Engineer: A lysine on a strand near the target's C-terminus hydrogen-bonds to the backbone of our 69-residue minibinder. The target is a Chryseobacterium secretion system C-terminal sorting domain-containing protein.

Target sequence: MKKIYFFCVALATATVMRAQTTIAQWNFNDGTTNPVIGSGTANVLGVTGAPSFVSGTPASGKAWRTSGFPAQGVGSGTAGFGFAVSTQGYTGISVSVDITGTNTGSRYFQMQYTINGSTWNNVGSVITIQSTSVSGWTSVNNTIPADANNDADFAVRLVSVFSPGNNTEYKAIGASSTYNSGGAMRVDNVSITGTPVSLAISDVKKLRPNFIKETFIKSDDISFRTSVKDVKIFNMNGQLVKKGSVNVNETLNISELPKGNYIVTGTISYKLVSQKILKD

Starting binder: MFTKKEEELEEKALKLLRQLRNGEISLKTFKKEAFAVIFAAPSGSKIPNVVDNLMKAIFYYEEQAEKAK

Predicted starting complex, target first:
Amino acid sequence: MKKIYFFCVALATATVMRAQTTIAQWNFNDGTTNPVIGSGTANVLGVTGAPSFVSGTPASGKAWRTSGFPAQGVGSGTAGFGFAVSTQGYTGISVSVDITGTNTGSRYFQMQYTINGSTWNNVGSVITIQSTSVSGWTSVNNTIPADANNDADFAVRLVSVFSPGNNTEYKAIGASSTYNSGGAMRVDNVSITGTPVSLAISDVKKLRPNFIKETFIKSDDISFRTSVKDVKIFNMNGQLVKKGSVNVNETLNISELPKGNYIVTGTISYKLVSQKILKD
Amino acid sequence: MFTKKEEELEEKALKLLRQLRNGEISLKTFKKEAFAVIFAAPSGSKIPNVVDNLMKAIFYYEEQAEKAK
Repeated sequence: MKKIYFFCVALATATVMRAQTTIAQWNFNDGTTNPVIGSGTANVLGVTGAPSFVSGTPASGKAWRTSGFPAQGVGSGTAGFGFAVSTQGYTGISVSVDITGTNTGSRYFQMQYTINGSTWNNVGSVITIQSTSVSGWTSVNNTIPADANNDADFAVRLVSVFSPGNNTEYKAIGASSTYNSGGAMRVDNVSITGTPVSLAISDVKKLRPNFIKETFIKSDDISFRTSVKDVKIFNMNGQLVKKGSVNVNETLNISELPKGNYIVTGTISYKLVSQKILKD
Repeated sequence: MFTKKEEELEEKALKLLRQLRNGEISLKTFKKEAFAVIFAAPSGSKIPNVVDNLMKAIFYYEEQAEKAK
């Protein structure tokens, strides 16, 4: 009886356009903040206007809208749209959003992400809104740094910011308009994507030689059949209790370890190997 | 080649790996359950590839979590 187990490494699927999977997606077309794919929470922040749902892109659907952004000259980086989405089980996180607003809304936004709910990091360049809600949309797509991989606390936000360069005040979207806190912004087509983590399992069902000479340890030393890099020993509670590396014919002293069962891991020729031992 | 107990442990390990990959369990839960599988396997067990892959997953995801700090 043969069992074949495969973990797909992302590199192995590189010829298939990175094999991205949608983790969560919002289109707002049902007039709610429920995602249409996956799970996650959408909230506005730092605004006084009640959120609503208005014409989107495409115009046959809806977008998520808010208003009541900060007064001129205050609150840069504090107000906008947020999306909390677990990235557990995924790597290579990307975020895309379509955004537009009225001619008095902020021309400049910044995408930011958090991995802990409190520290927010900029990702991507400052977003320049190039069209008003009656003329078009600005699409934003950013790859998120690797610290956001496999993270239960991931969130991303788009927040209004002061004009780059002087960093003292908001600039209106409309070329002849003055910024006003009553200006409205809307987002649509929010997607968080990633590559599922895959782990390869060998499909070869053959017994490998023990890399430890004697797995029933009556002495205080483990003897190895070959050189082993990065040796680690774990107890039955999964705690790391010993580290080392050994050359062939060397031993690893375990006199400090209590009697009991342990798992010994190491690297031989770039492959992780493991063996259970019993210390008596 | 596998005993019935070894087949059951292998099936549990595959489920744990799938659940971790899909975000259905936390790394903390995965690690606890993975070590339970590892130490339930008989000494000299004929499922060393399953044990190796559970340890590999633990090391990979712990490294990713450390980088996130």

Analyst: That is the target's Lys276. The binder's second and third helices also cover the target's Phe234 and Ile263. All structures and binding outcomes here are computed rather than measured. Each step edits the baseline, the best binder so far.

Engineer: What does D52N do to binding?

Analyst: Neutral, as predicted, so the baseline stays. In helix 3, Asn52 loses aspartate's salt bridge to target Arg208 but keeps the hydrogen bonds to target Ser274. The charge appears dispensable here.

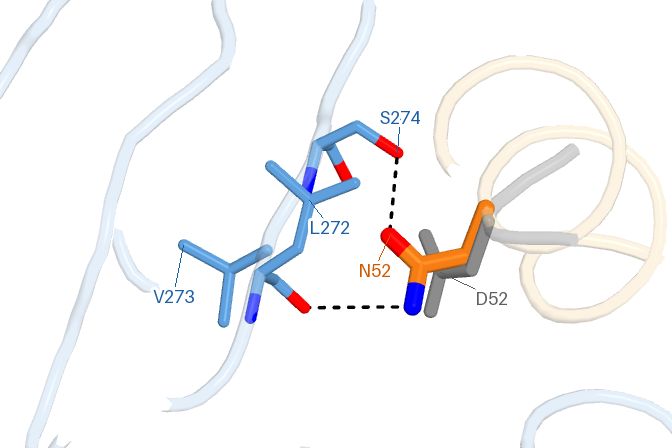
D52N beside target Leu272, Val273 and Ser274, with the old side chain gray, the new one orange and target residues blue. Dashes in these pictures mark polar contacts in a single prediction; the text goes by what most predictions agree on, which may be fewer bonds.

Engineer: Should A41Q+S43Y go into affinity maturation?

Analyst: Yes; it is predicted to boost binding and becomes the baseline. In the binder's loop, Ser43 only grazed target Lys276, whereas Tyr43 lies against the target's Phe216, Lys276, Ile277 and Leu278 and hydrogen-bonds to its Asn261. Gln41 keeps a backbone bond to target Lys276 and adds packing. The ring plausibly helps by covering a hydrophobic patch, though the edits come together and the pose shifts.

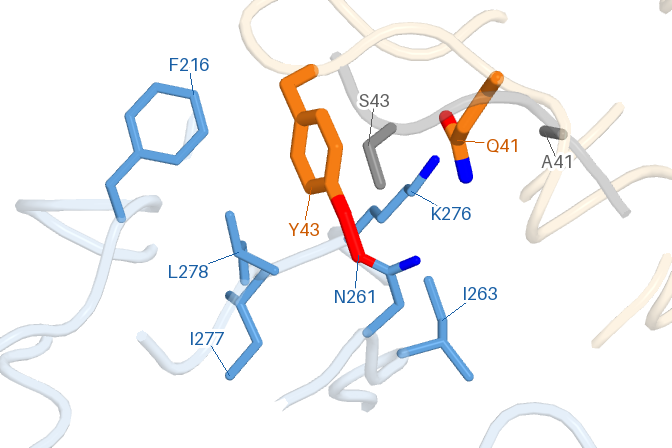
A41Q+S43Y with target Phe216, Asn261, Lys276 and Leu278.

Engineer: Is the binder worse after N53Q?

Analyst: No, predicted binding is about the same, and the baseline stands. Asn53 in helix 3 only brushes target Ala200, and glutamine finds no lasting partner.

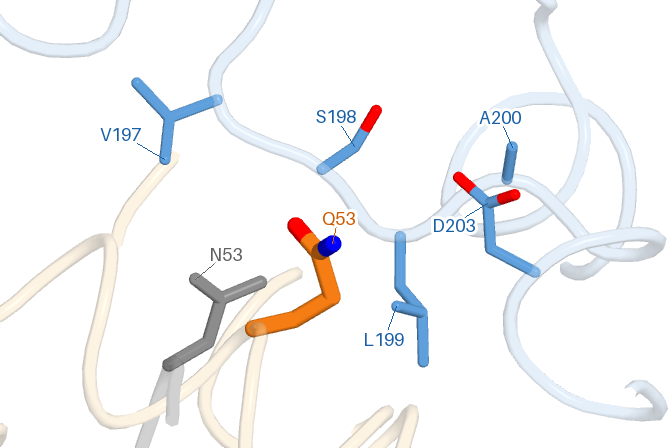
N53Q near target Leu199, Ala200 and Asp203.

Engineer: Predict the consequence of L17Q+F35Q+N53Y for target engagement.

Analyst: Probably far weaker engagement, with no reliable pose. Binder Leu17 rested on target Leu199, and binder Phe35 on the target's Phe234, Gly238 and Ile263. Making both polar may cost hydrophobic packing, but the bulky Tyr53 could also contribute.

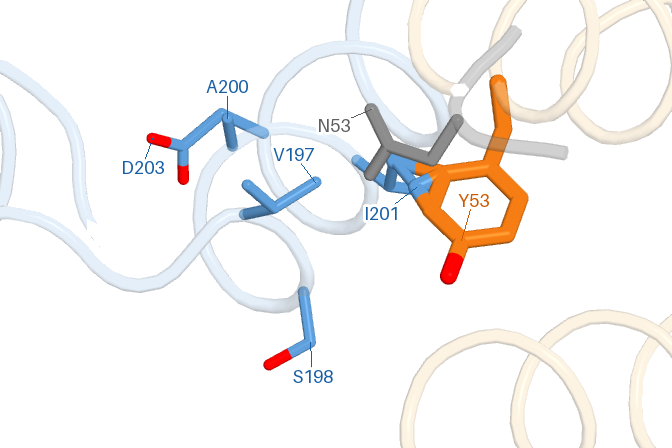
N53Y near target Ala200, Ile201 and Asp203.

Engineer: What's the effect of F35H+Y43I?

Analyst: Strongly negative in the prediction, and the binder cannot be placed with confidence. Histidine is more polar than Phe35, and isoleucine lacks Tyr43's ring and hydroxyl. Either change could disrupt a packed patch.

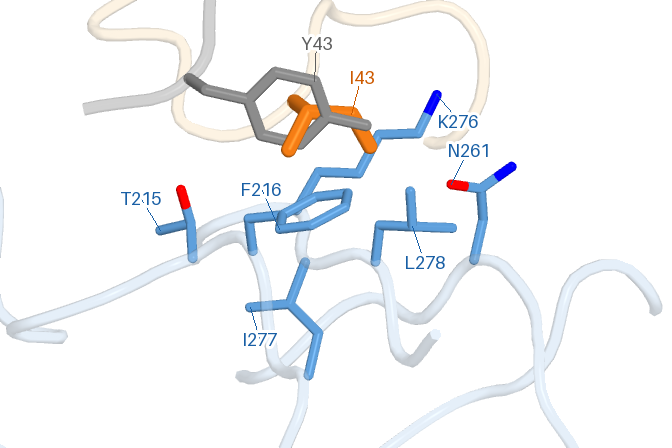
Y43I with target Phe216, Asn261 and Leu278.

Engineer: Should D52Y be carried forward?

Analyst: No; it is expected to undermine binding. Tyrosine leans on the target's Arg208 and Leu272 but loses the salt bridge and the bonds to target Ser274. Since asparagine keeps those bonds and is tolerated, they seem to matter more than charge.

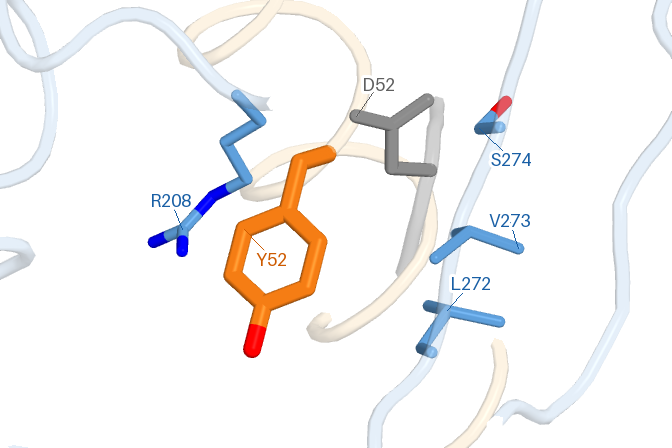
D52Y with target Arg208, Leu272 and Ser274.

Engineer: Does Q41F+N53D+F59N bind worse than the baseline?

Analyst: No, about the same as modelled, so it is not kept. Replacing binder Phe59 gives up packing on the target's Lys232, Phe234 and Thr265, while Asp53 gains hydrogen bonds to target Ser202. Phe41 retains the backbone bond to target Lys276. Gains and losses may cancel.

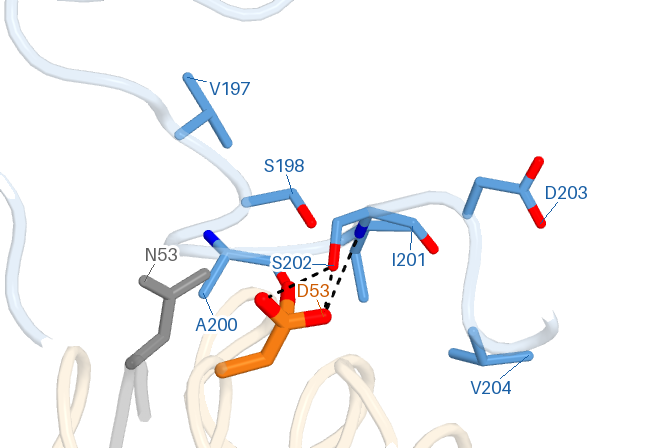
N53D with target Ile201, Ser202 and Asp203.

Engineer: What would R18I+S45Q+N53T do to engagement?

Analyst: Probably weaken it. In the binder's loop, Gln45 gains hydrogen bonds to the target's Asn210 and Arg225, while Thr53 meets target Val204 and Ile18 skims target Ile201. But the pose shifts, and binder Asn49 loses its bond to the backbone of target Lys206, which may outweigh those additions.

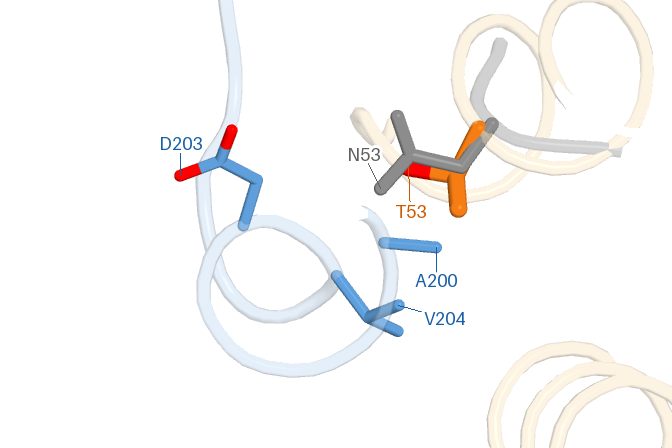
N53T with target Ala200, Asp203 and Val204.

Engineer: And the effect of F2L+R18K+R21K?

Analyst: Positive, by prediction, making this the baseline. Binder positions 2 and 18 have no stable target contact before or after, and position 21 in helix 1 hardly reaches the target. Binder Tyr43 adds packing on target Thr215, but the contacts don't clearly explain the gain.

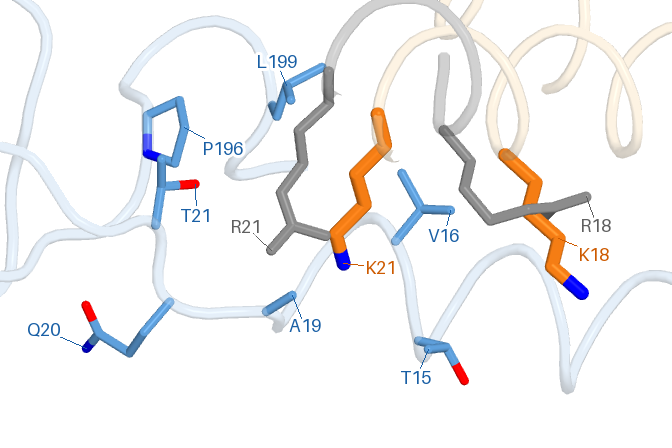
R18K+R21K near target Ala19, Pro196 and Leu199.

Engineer: Does L14M+I38Y+K67S belong in the maturation round?

Analyst: No; computed binding falls sharply. Tyr38 in helix 2 still meets target Ile263, Met14 reaches target Val204, and Ser67 holds no contact. However, binder Phe35 leaves target Ile263, and binder Asn49 loses its bond to target Asp203. The larger side chains may displace the binder, though no edit is isolated.

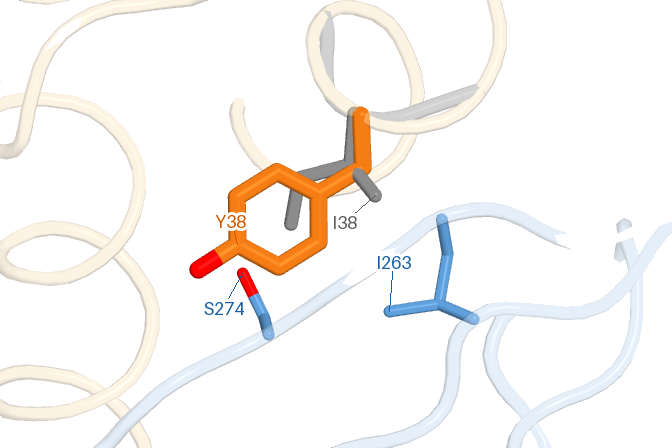
I38Y with target Ile263 and Ser274.

Engineer: Is the binder worse with L2W+Y43Q+D52R?

Analyst: Yes, it is predicted to bind far worse, with no dependable pose. Gln43 removes the loop's aromatic ring, and Arg52 puts a positive charge where aspartate paired with target Arg208. Both are plausible causes, whereas binder Leu2 had no steady contact to lose.

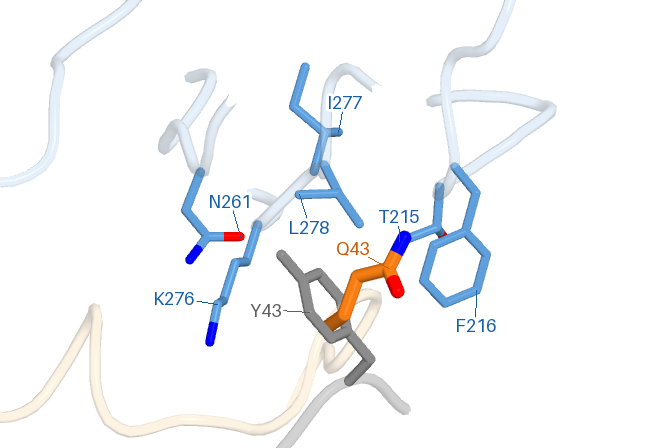
Y43Q overlaid on the baseline pose, with target Phe216, Asn261 and Leu278.

Engineer: What do you predict for engagement after N49E+Q64Y?

Analyst: Probably weaker engagement. Asn49 in helix 3 hydrogen-bonds to the target backbone at Asp203 and Lys206, while glutamate only rests against the latter. An amide can donate hydrogen bonds and a carboxylate cannot, which may explain the loss. Binder position 64 remains marginal.

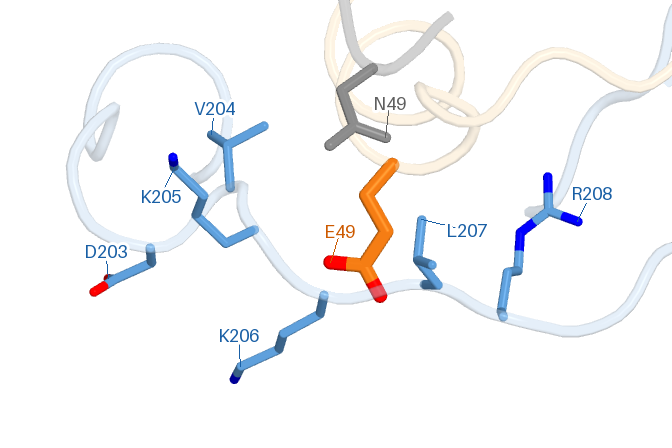
N49E with target Asp203, Val204 and Lys206.

Engineer: How does Q41V+Y43S+N49E affect binding?

Analyst: Negatively, as modelled, and the binder adopts a different pose. Val41 keeps the backbone bond to target Lys276, but Ser43 loses tyrosine's contacts and Glu49 again lacks asparagine's hydrogen bonds. Either loss could be responsible.

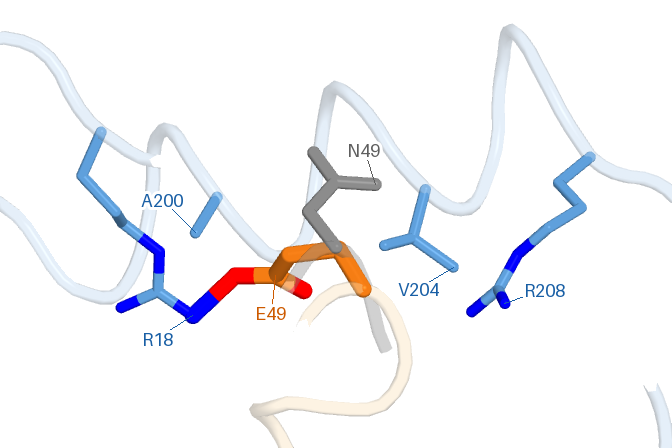
N49E near target Ala200, Val204 and Arg208.

Engineer: Should V51Y go forward?

Analyst: Yes; it is predicted to strengthen binding and joins the baseline. Valine in helix 3 grazes the target's Ile263 and Ser274, and tyrosine only the latter. The pose shifts and binder Phe35 loses contact with target Ile263, so the contacts leave this gain unexplained.

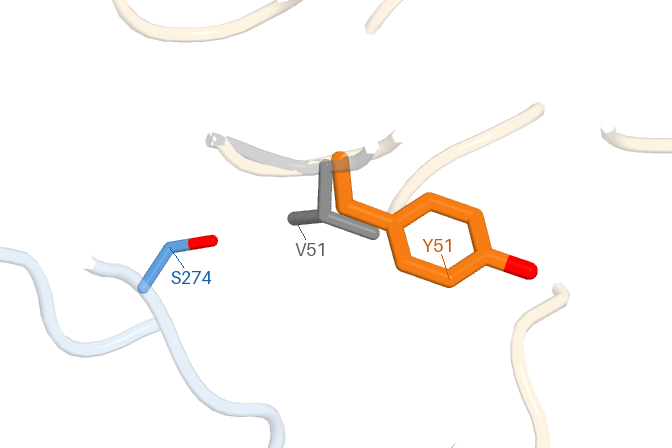
V51Y beside target Ser274.

Engineer: Does D52N+A57E leave the binder worse than the baseline?

Analyst: Yes, far worse in predicted binding. Asn52 keeps its bonds to target Ser274 but loses the salt bridge to target Arg208, which also parts from binder Pro48. Glu57 replaces a small side chain near target Leu199 and pairs with the target's Arg18. D52N alone is neutral in the starting binder, so suspicion falls on Glu57 or the combination.

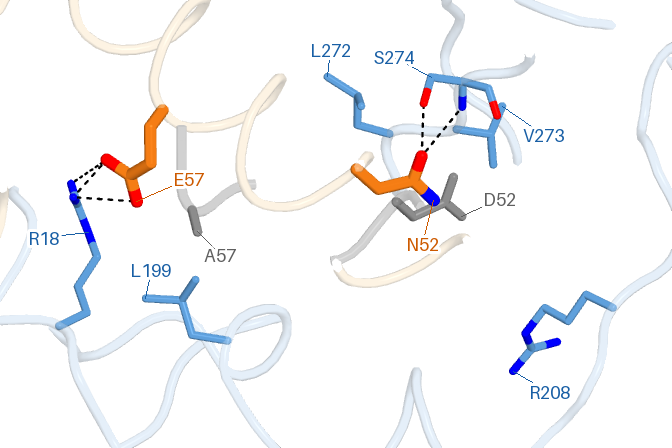
D52N+A57E with target Arg18, Leu199, Arg208 and Ser274.

Engineer: What follows for engagement from N53S?

Analyst: Probably no change, and the baseline stays. Asparagine lightly touches the target loop around Ala200, and serine only skims target Leu199, so little seems to be at stake.

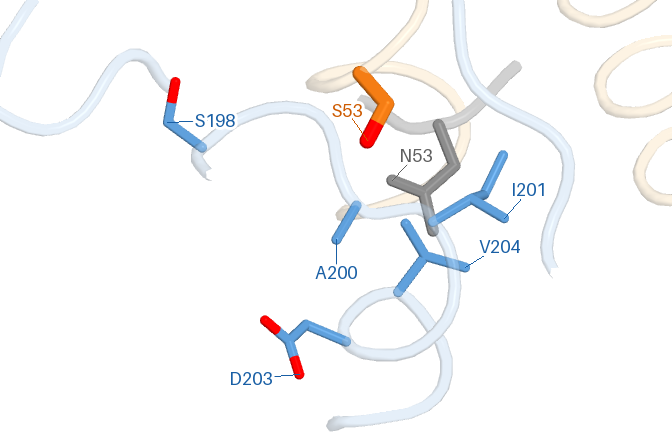
N53S near target Ala200, Ile201 and Asp203.

Engineer: Which design is best overall?

Analyst: The one carrying F2L+R18K+R21K+A41Q+S43Y+V51Y. It is predicted to bind far better than the start, with a confidently modelled interface.

Its sequence: MLTKKEEELEEKALKLLKQLKNGEISLKTFKKEAFAVIFAQPYGSKIPNVYDNLMKAIFYYEEQAEKAK

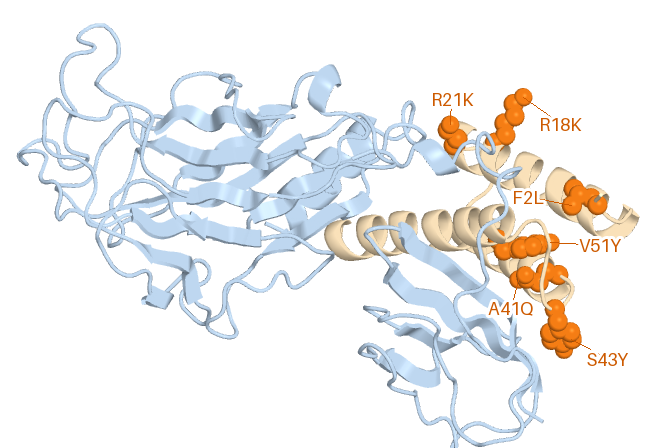
The final complex, with the target pale blue, the binder pale orange and side chains that differ from the start as orange spheres.

Engineer: So what does this target want from a binder?

Analyst: The predictions favor a hydrophobic face, with binder Phe35, Ile38, Phe39 and Met55 covering the target around Phe234 and Ile263. Binder Phe59 adds packing, though its loss is tolerated in one combination. In the binder's loop, they favor tyrosine at 43, against the target's Phe216 and Leu278, while position 41 bonds to target Lys276 through its backbone with every side chain tried.

On helix 3, they favor short polar side chains at two sites: Asn49 for the target's loop backbone, and Asp52 for its Ser274 and Arg208. Tyr51 and the F2L+R18K+R21K set are preferred for unclear reasons, and binder position 53 accepts glutamine or serine.

They disfavor a bulky residue at binder position 52. On the less certain evidence of combined edits, they also argue against polar replacements at 35, tyrosine at 38, losing the ring at 43, and glutamate at 49 or 57.